Engineer: The target is a bacterial HMA domain-containing protein, possibly just one domain of it: MGAEDYQILTASAMQNILVFKTNIQSEGDLHIVKQIMCAIGIEDWNVDRKDIDCVLRVVSNEFSETQMIAHVTAAGFVCEELE

The starting design is a 91-residue minibinder: PSEEEIRRNAEAVGRRFYEVRGLFREVRALGSGASPEEIEEVRAELLEVLRELHYYKDKTEEYPSLKERAEFLPEKFQETKRSLRELRAMQ

A model of the two together, with the target as the first chain:
């Protein structure tokens, strides 16, 4: 893969994917997060509860990291930039 | 995304992981000799790879035919998280 191909692939993939450290764990937590995502129109999201950081992944071109953090923290969850 | 697209991109991320790991190891070897700019450049690359590794480790699990990719991507994701923590400690 050439440098040009790499930059195109990386730019396309990276701008769409947001990841966050959270404390989302229970099935009840997932239900709340599902309601949030439905309300703001995000269809492609996941919480990796097996990971110690409970990583929330969101695929969206509509929302910034700051906006996503605001939505999730307003519901009472920890949500911060994944280090 | 199609199964074939996921397979190709998972392979590309795997190759990118090794490239970025090489950059990380170079900066780590410099230690206090690494400039803040060099550290930040590698941190940005590790973060980009981290996001892609998380996405493709999840997507490859959706396809039994991509089982081998699913097997190795979670470990690469965790290694990348550890590398990011190491870089933060250097700053």
């Amino acid at each position: 893969m050439g440098a040009e191909d790499y930059q195109i692939l990386t730019a396309s993939a990276m701008q769409n994917i947001l990841v966050f450290k959270t404390n989302i764990q229970s099935e009840g937590d997932l239900h709340i997060v599902k309601q949030i995502m439905c309300a703001i129109g995000i269809e492609d999201w996941n919480v990796d509860r097996k990971d110690i950081d409970c990583v929330l992944r969101v695929v969206s071109n509509e929302f910034s990291e700051t906006q996503m953090i605001a939505h999730v923290t307003a519901a009472g969850f920890v949500c911060e930039e994944l280090e | 995304p199609s199964e074939e697209e996921i397979r190709r991109n998972a392979e590309a991320v795997g190759r990118r992981f090794y490239e970025v790991r090489g950059l990380f190891r170079e900066v780590r070897a410099l230690g206090s000799g690494a400039s803040p700019e060099e550290i930040e450049e590698v941190r940005a690359e590790l973060l980009e790879v981290l996001r892609e590794l998380h996405y493709y480790k999840d997507k490859t699990e959706e396809y039994p035919s991509l089982k081998e990719r699913a097997e190795f991507l979670p470990e690469k994701f965790q290694e990348t998280k550890r590398s990011l923590r190491e870089l933060r400690a250097m700053q």

What does the site look like?

Analyst: The target's strands present hydrophobic I17, V19, V55 and V59 alongside polar D44, N46, D48 and R57. Its loops add M1, G2, M14, I52, L82 and the acidic D51, D53 and E83, while Y6 and L9 are helical. Every structure and outcome here is computed, and none is measured. The starting design, our first incumbent, has no reliable predicted placement on the target.

Engineer: Y55W enlarges an aromatic residue in binder helix 2, whose contacts are unknown. Is it likely to hurt the interaction?

Analyst: Yes, it is predicted to hurt. The tryptophan design has no reliable placement either, so contacts cannot explain why.

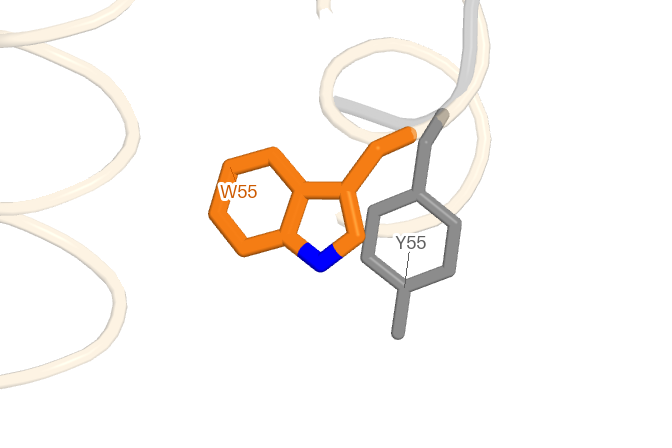
Binder swap Y55W is overlaid with the old side chain gray and the new one orange; target residues would be blue, but none is close enough to draw. Throughout, dashed lines are the polar contacts of just the one model drawn; some don't hold up in repeat predictions, and the text doesn't count them.

Engineer: E52L and Y55K remove an acid and a ring from helix 2, again with no known contacts. Is the target held more firmly than by the incumbent?

Analyst: No, less firmly, by prediction. The docking remains uncertain, and the effects of the two swaps cannot be separated. The starting design stays.

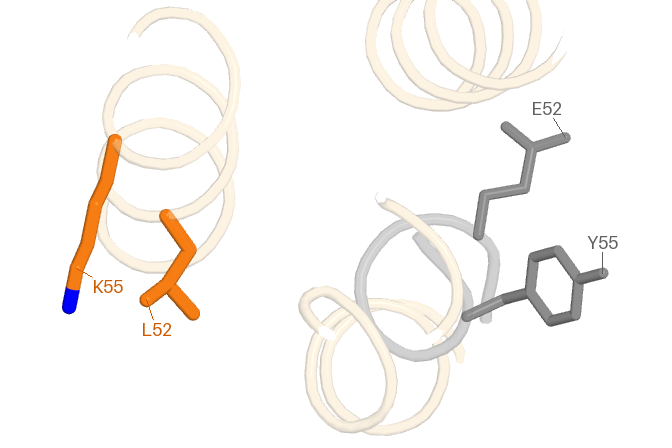
Binder swaps E52L and Y55K are overlaid, with no target residue near enough to draw.

Engineer: S32K adds a charge to a binder loop, and L47G removes a side chain from helix 2. Neither old residue has known partners. Where does this design stand?

Analyst: Ahead in predicted binding, so both swaps carry forward. The binder now has a credible placement, although neither new residue keeps steady contact with the target. The effect may be indirect, and neither swap can be credited alone.

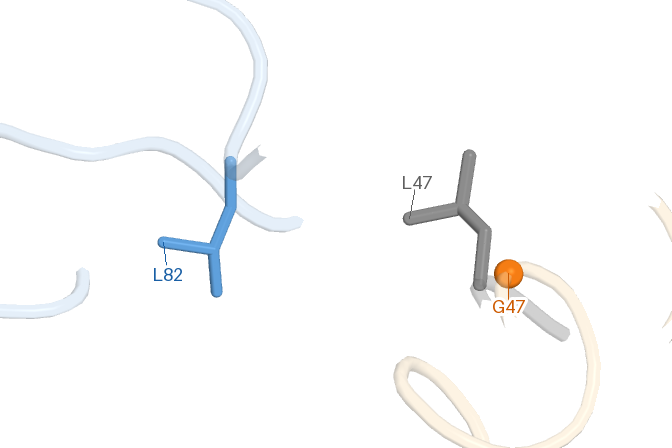
Binder swap L47G is shown with target L82.

Engineer: In helix 2, H54 lies against target V19, V55 and R57 and hydrogen-bonds to that arginine, while Y55 rests on target I17, R57 and V59. Do H54R and Y55R together do anything to binding?

Analyst: Yes, they greatly weaken predicted binding, and the placement becomes unreliable. Added positive charge beside target R57 and lost ring packing are plausible causes, but either swap could be responsible.

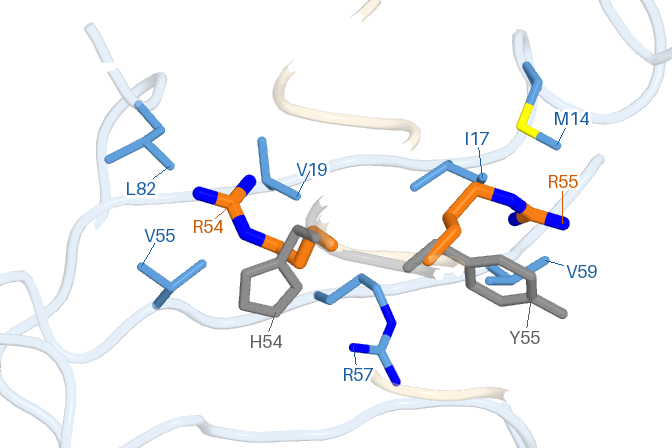
Binder swaps H54R and Y55R are overlaid beside target M14, I17, V19, V55, R57, V59 and L82.

Engineer: N9H replaces a helix 1 asparagine that has no lasting target contact. Is it likely to hurt?

Analyst: Yes, badly, according to the prediction. The binder no longer docks convincingly, which the old contacts do not explain.

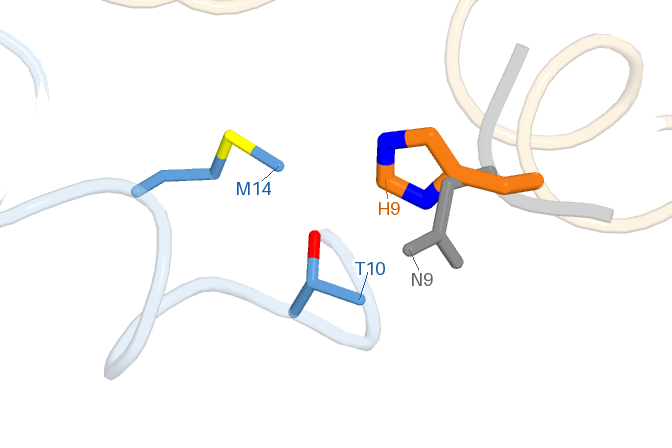
Binder swap N9H is overlaid beside target T10 and M14.

Engineer: F77 in helix 3 leans on target L82. Does F77I hold the target more firmly?

Analyst: No, the modelled hold is far weaker, with no dependable placement. Isoleucine is still hydrophobic, so the ring's shape or reach probably matters.

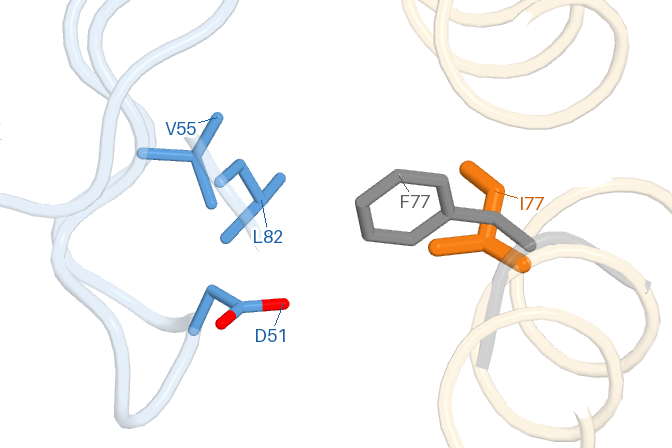
Binder swap F77I is overlaid beside target D51, V55 and L82.

Engineer: E52 in helix 2 has no consistent partner on the target. Where does E52Y stand against the incumbent?

Analyst: Ahead in predicted binding, and it becomes the incumbent. Y52 packs against target I17, plausibly suiting that hydrophobic surface better than an acid does. Binder R15 also reaches target M1, binder D58 meets target N46, and binder K59 approaches the like-charged target R57. Binder R51 leaves target V19, and binder H54 loses its hydrogen bond to target R57, so the gain may reflect a wider adjustment.

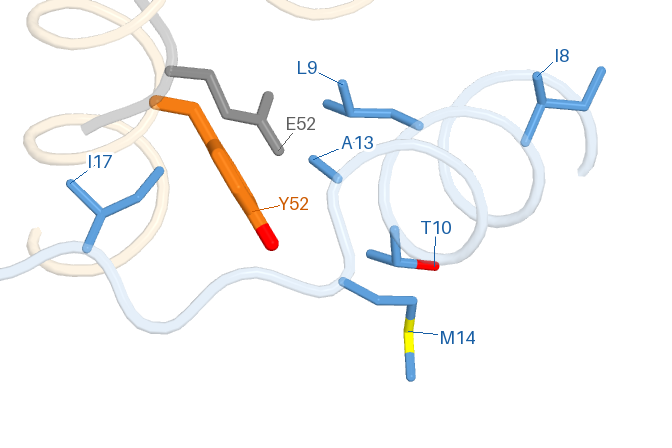
Binder swap E52Y is shown with target I8, L9, T10, A13, M14 and I17.

Engineer: V13 in helix 1 makes no regular target contact. Does V13E affect binding at all?

Analyst: Yes, predicted binding drops sharply and the docking becomes uncertain. No lost contact of the valine accounts for that, though a charge here might disturb the binder's own packing.

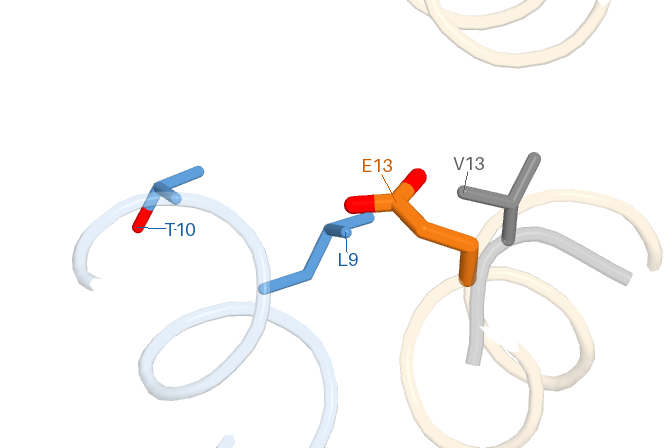
Binder swap V13E is overlaid beside target L9 and T10.

Engineer: Binder N9 now just grazes target L9 and S12. Is N9D likely to hurt?

Analyst: Yes, it is expected to. The aspartate packs against target L9, while binder R15 loses target M1. A charge beside leucine may be unfavorable, but histidine also fares poorly here, so charge is unlikely to be the whole explanation.

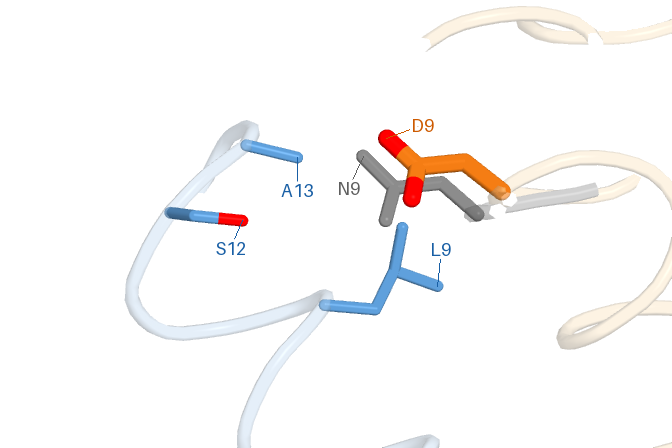
Binder swap N9D is shown with target L9, S12 and A13.

Engineer: H54 in helix 2 still lies against target V19, V55 and R57. Does H54A give a firmer hold?

Analyst: Yes, a far firmer predicted hold, making this the incumbent. A54 touches only target R57, and binder R15 loses target M1. However, binder D58 gains a hydrogen bond to target N46 and packing against target R57. The small, helix-friendly alanine probably makes room for that aspartate, one turn along, to settle onto the strands.

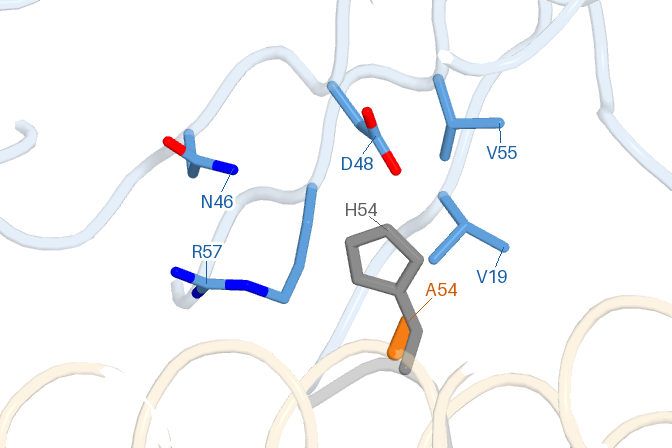
Binder swap H54A is shown with target V19, N46, D48, V55 and R57.

Engineer: Binder Y52 now rests on target M14 and I17, while E71 in helix 3 has no steady partner there. Where does Y52H with E71R stand?

Analyst: About level in predicted binding, so the incumbent stays. H52 keeps target I17 and hydrogen-bonds to target Y6, while R71 stays unengaged. Binder E48 gains packing on target Y6, and binder F77 loses target L82. These changes may offset each other.

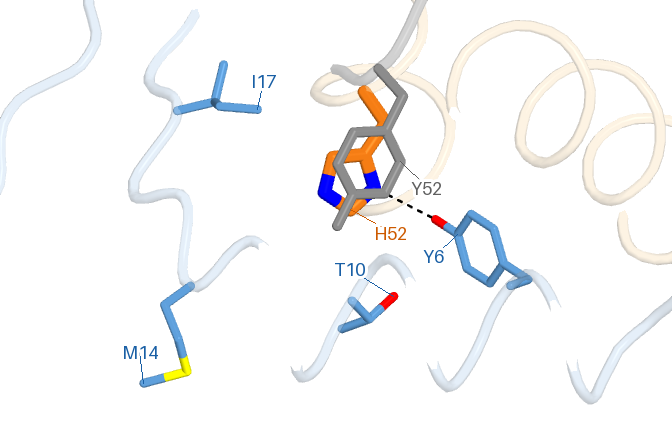
Binder swap Y52H is shown with target Y6, T10, M14 and I17.

Engineer: P74 in helix 3 has no persistent target contact. Does P74D do anything to binding?

Analyst: Not really, it is computed to be about neutral and is not kept. D74 sits near target D48 and D51, both also negative. Binder N9 and A12 gain target I8 and L9 respectively, while binder Y52 loses target I17. Repulsion might cancel any benefit of removing a helical proline.

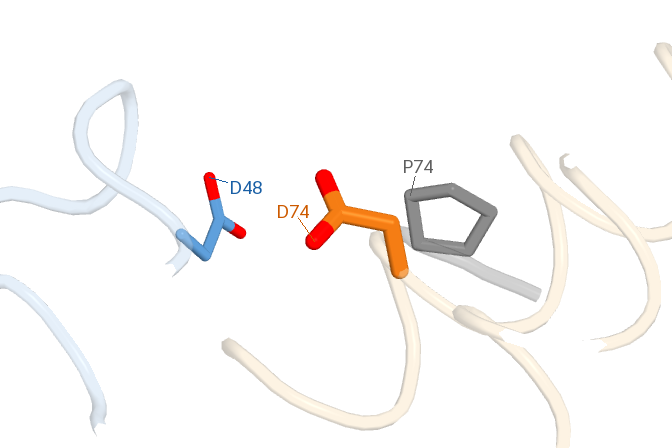
Binder swap P74D is shown with target D48.

Engineer: Is P74D likely to hurt when paired with G33R in a binder loop? Neither old residue engages the target steadily.

Analyst: No, the predicted interaction stays about the same, and the incumbent remains. R33 finds no partner, and D74 again sits near target D48, apparently at little net cost.

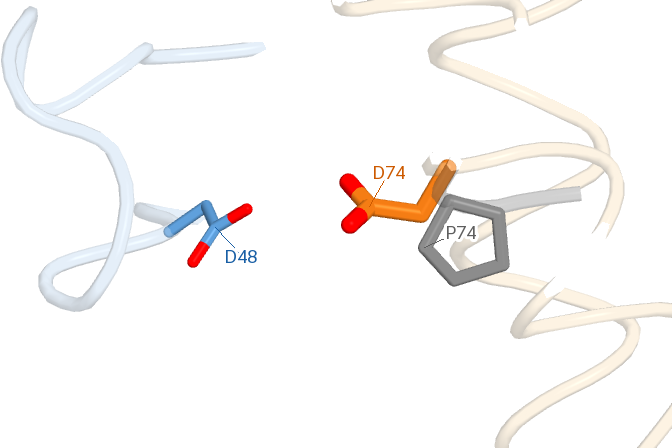
Binder swap P74D, from the paired design, is shown with target D48.

Engineer: R51 in helix 2 lies against target I17 and forms a salt bridge with target E83. Does R51F hold the target more firmly?

Analyst: No, far less firmly in the prediction, with no trustworthy placement. Arginine offers both a greasy stem and a charged tip. Phenylalanine cannot replace the salt bridge, which likely contributes to the loss.

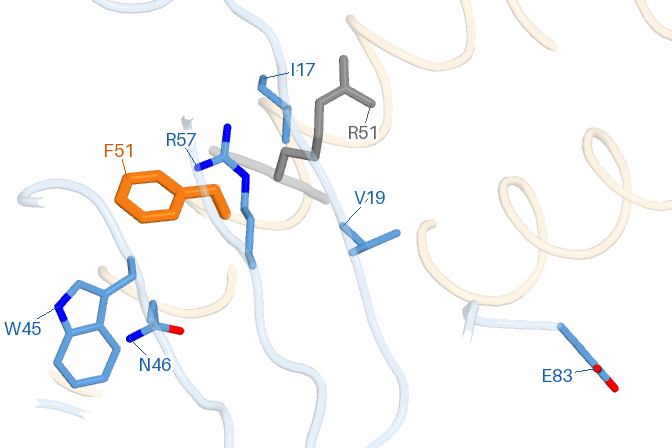
Binder swap R51F is shown with target I17, V19, W45, N46, R57 and E83.

Engineer: Where does Y52H alone stand, replacing the tyrosine that rests on target M14 and I17?

Analyst: Roughly level in modelled binding, and it is not adopted. H52 packs against target Y6 instead and hydrogen-bonds to it. Binder E48 and Y56 gain target Y6 and L9 respectively, while binder F77 loses target L82. Either ring seems to serve at position 52, through different partners.

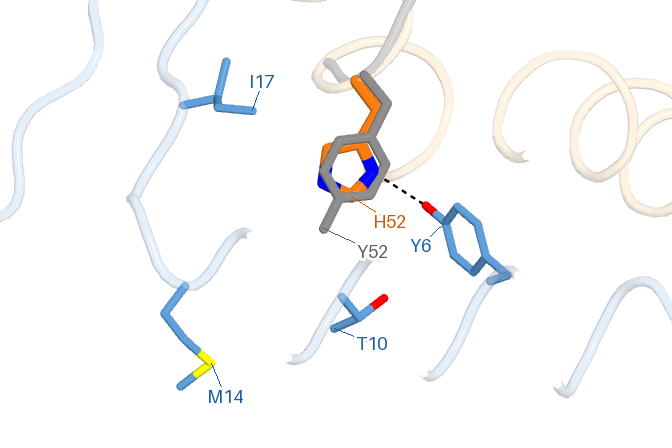
Binder swap Y52H, made alone, is shown with target Y6, T10, M14 and I17.

Engineer: L30 in helix 1 has no regular contact with the target. Does L30K change binding at all?

Analyst: Not really, the prediction is about neutral, so leucine stays. The lysine finds no target partner either, presumably because it lies away from the interface.

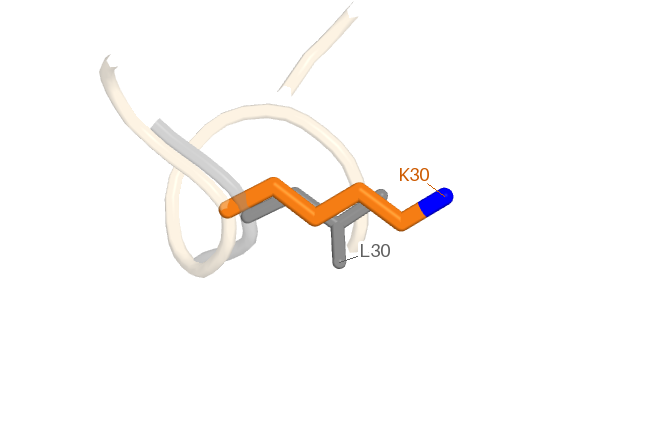
Binder swap L30K is shown, with no target residue near enough to draw.

Engineer: R8 in helix 1 also lacks a steady target partner. Is R8M likely to hurt?

Analyst: No, predicted binding hardly changes, and the incumbent stays. The methionine makes no lasting contact. Binder F77 again loses target L82, suggesting that this particular contact is dispensable.

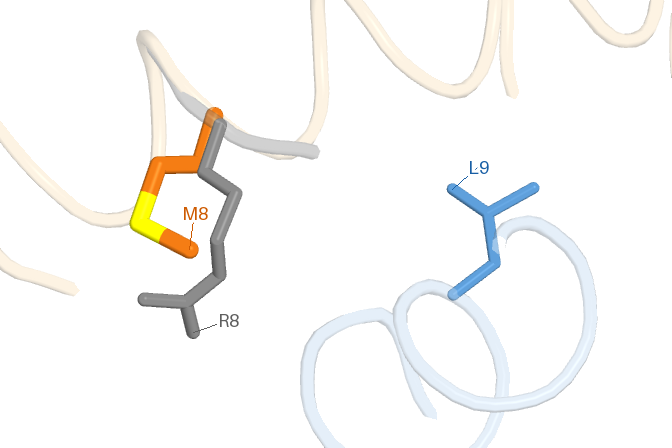
Binder swap R8M is shown with target L9.

Engineer: Y55 in helix 2 nestles among target M14, I17, R57 and V59. Does Y55L give a firmer hold?

Analyst: No, the predicted hold is far weaker. The leucine keeps no steady contact, the binder shifts, and binder K59 moves away from target R57. A flat ring probably spans the hydrophobic residues and the arginine in a way leucine cannot. Tryptophan's loss in the starting design suggests that being aromatic is not enough.

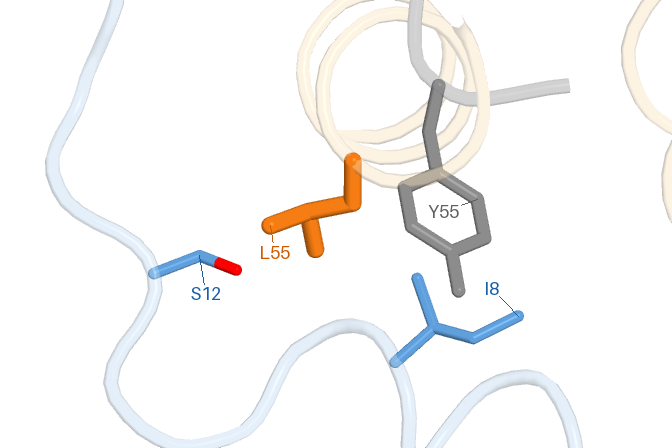
Binder swap Y55L is overlaid beside target I8 and S12.

Engineer: E19 in helix 1 brushes target M1 and G2, and F77 in helix 3 sits against target V55 and L82. Where does E19S with F77Y stand?

Analyst: Far behind in predicted binding. S19 has no stable contact, and Y77 only skims target D51, V55 and L82. The added hydroxyl may fit that hydrophobic spot poorly, but neither swap is tested alone.

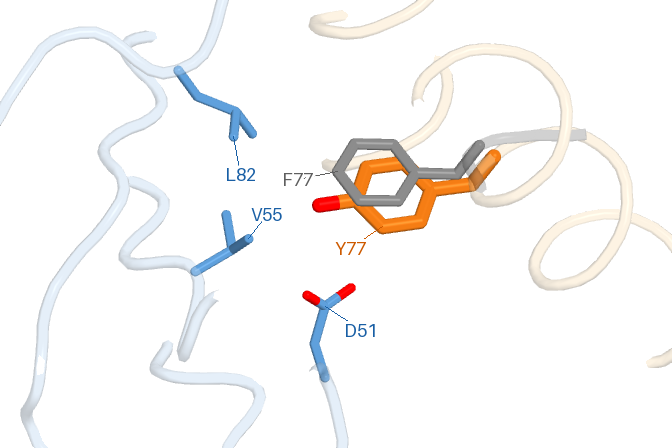
Binder swap F77Y is shown with target D51, V55 and L82.

Engineer: Which design is best overall?

Analyst: The one carrying S32K, L47G, E52Y and H54A. It has a confidently modelled interface and is predicted to bind far better than the start: PSEEEIRRNAEAVGRRFYEVRGLFREVRALGKGASPEEIEEVRAELGEVLRYLAYYKDKTEEYPSLKERAEFLPEKFQETKRSLRELRAMQ

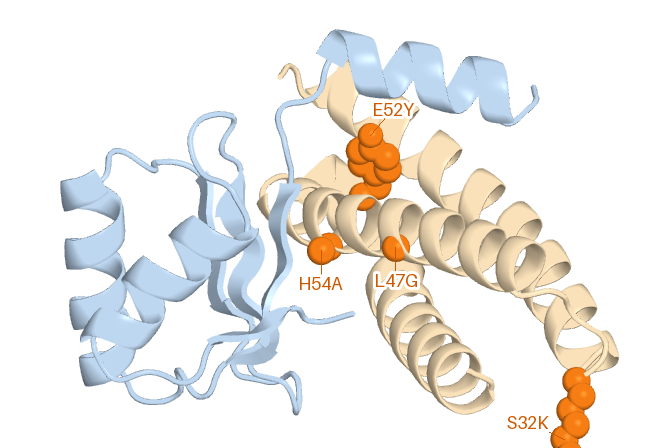
The whole final complex shows the target in pale blue and the binder in pale orange, with side chains that differ from the start as orange spheres.

Engineer: What does this target want from a binder?

Analyst: The predictions favor an interface carried by binder helices 2 and 3. On helix 2, they favor tyrosine at 55 over target M14, I17, R57 and V59, tyrosine or histidine at 52, and arginine at 51 to pair with target E83. A small alanine at 54 appears to help binder D58 engage target N46 and R57. On helix 3, they favor phenylalanine at 77, beside target V55 and L82.

Around that core, modelled salt bridges join binder K57 to target D48, binder K59 to target D44, and binder K81 to target D51 and D53. Binder L50, L84 and R88 meet the target's C-terminal end. No swap tests those positions.

The predictions argue against tryptophan or leucine at binder position 55, arginines at both 54 and 55, phenylalanine at 51 and isoleucine at 77. They also favor keeping binder N9 and V13, where swaps are costly even though those residues have little or no contact with the target.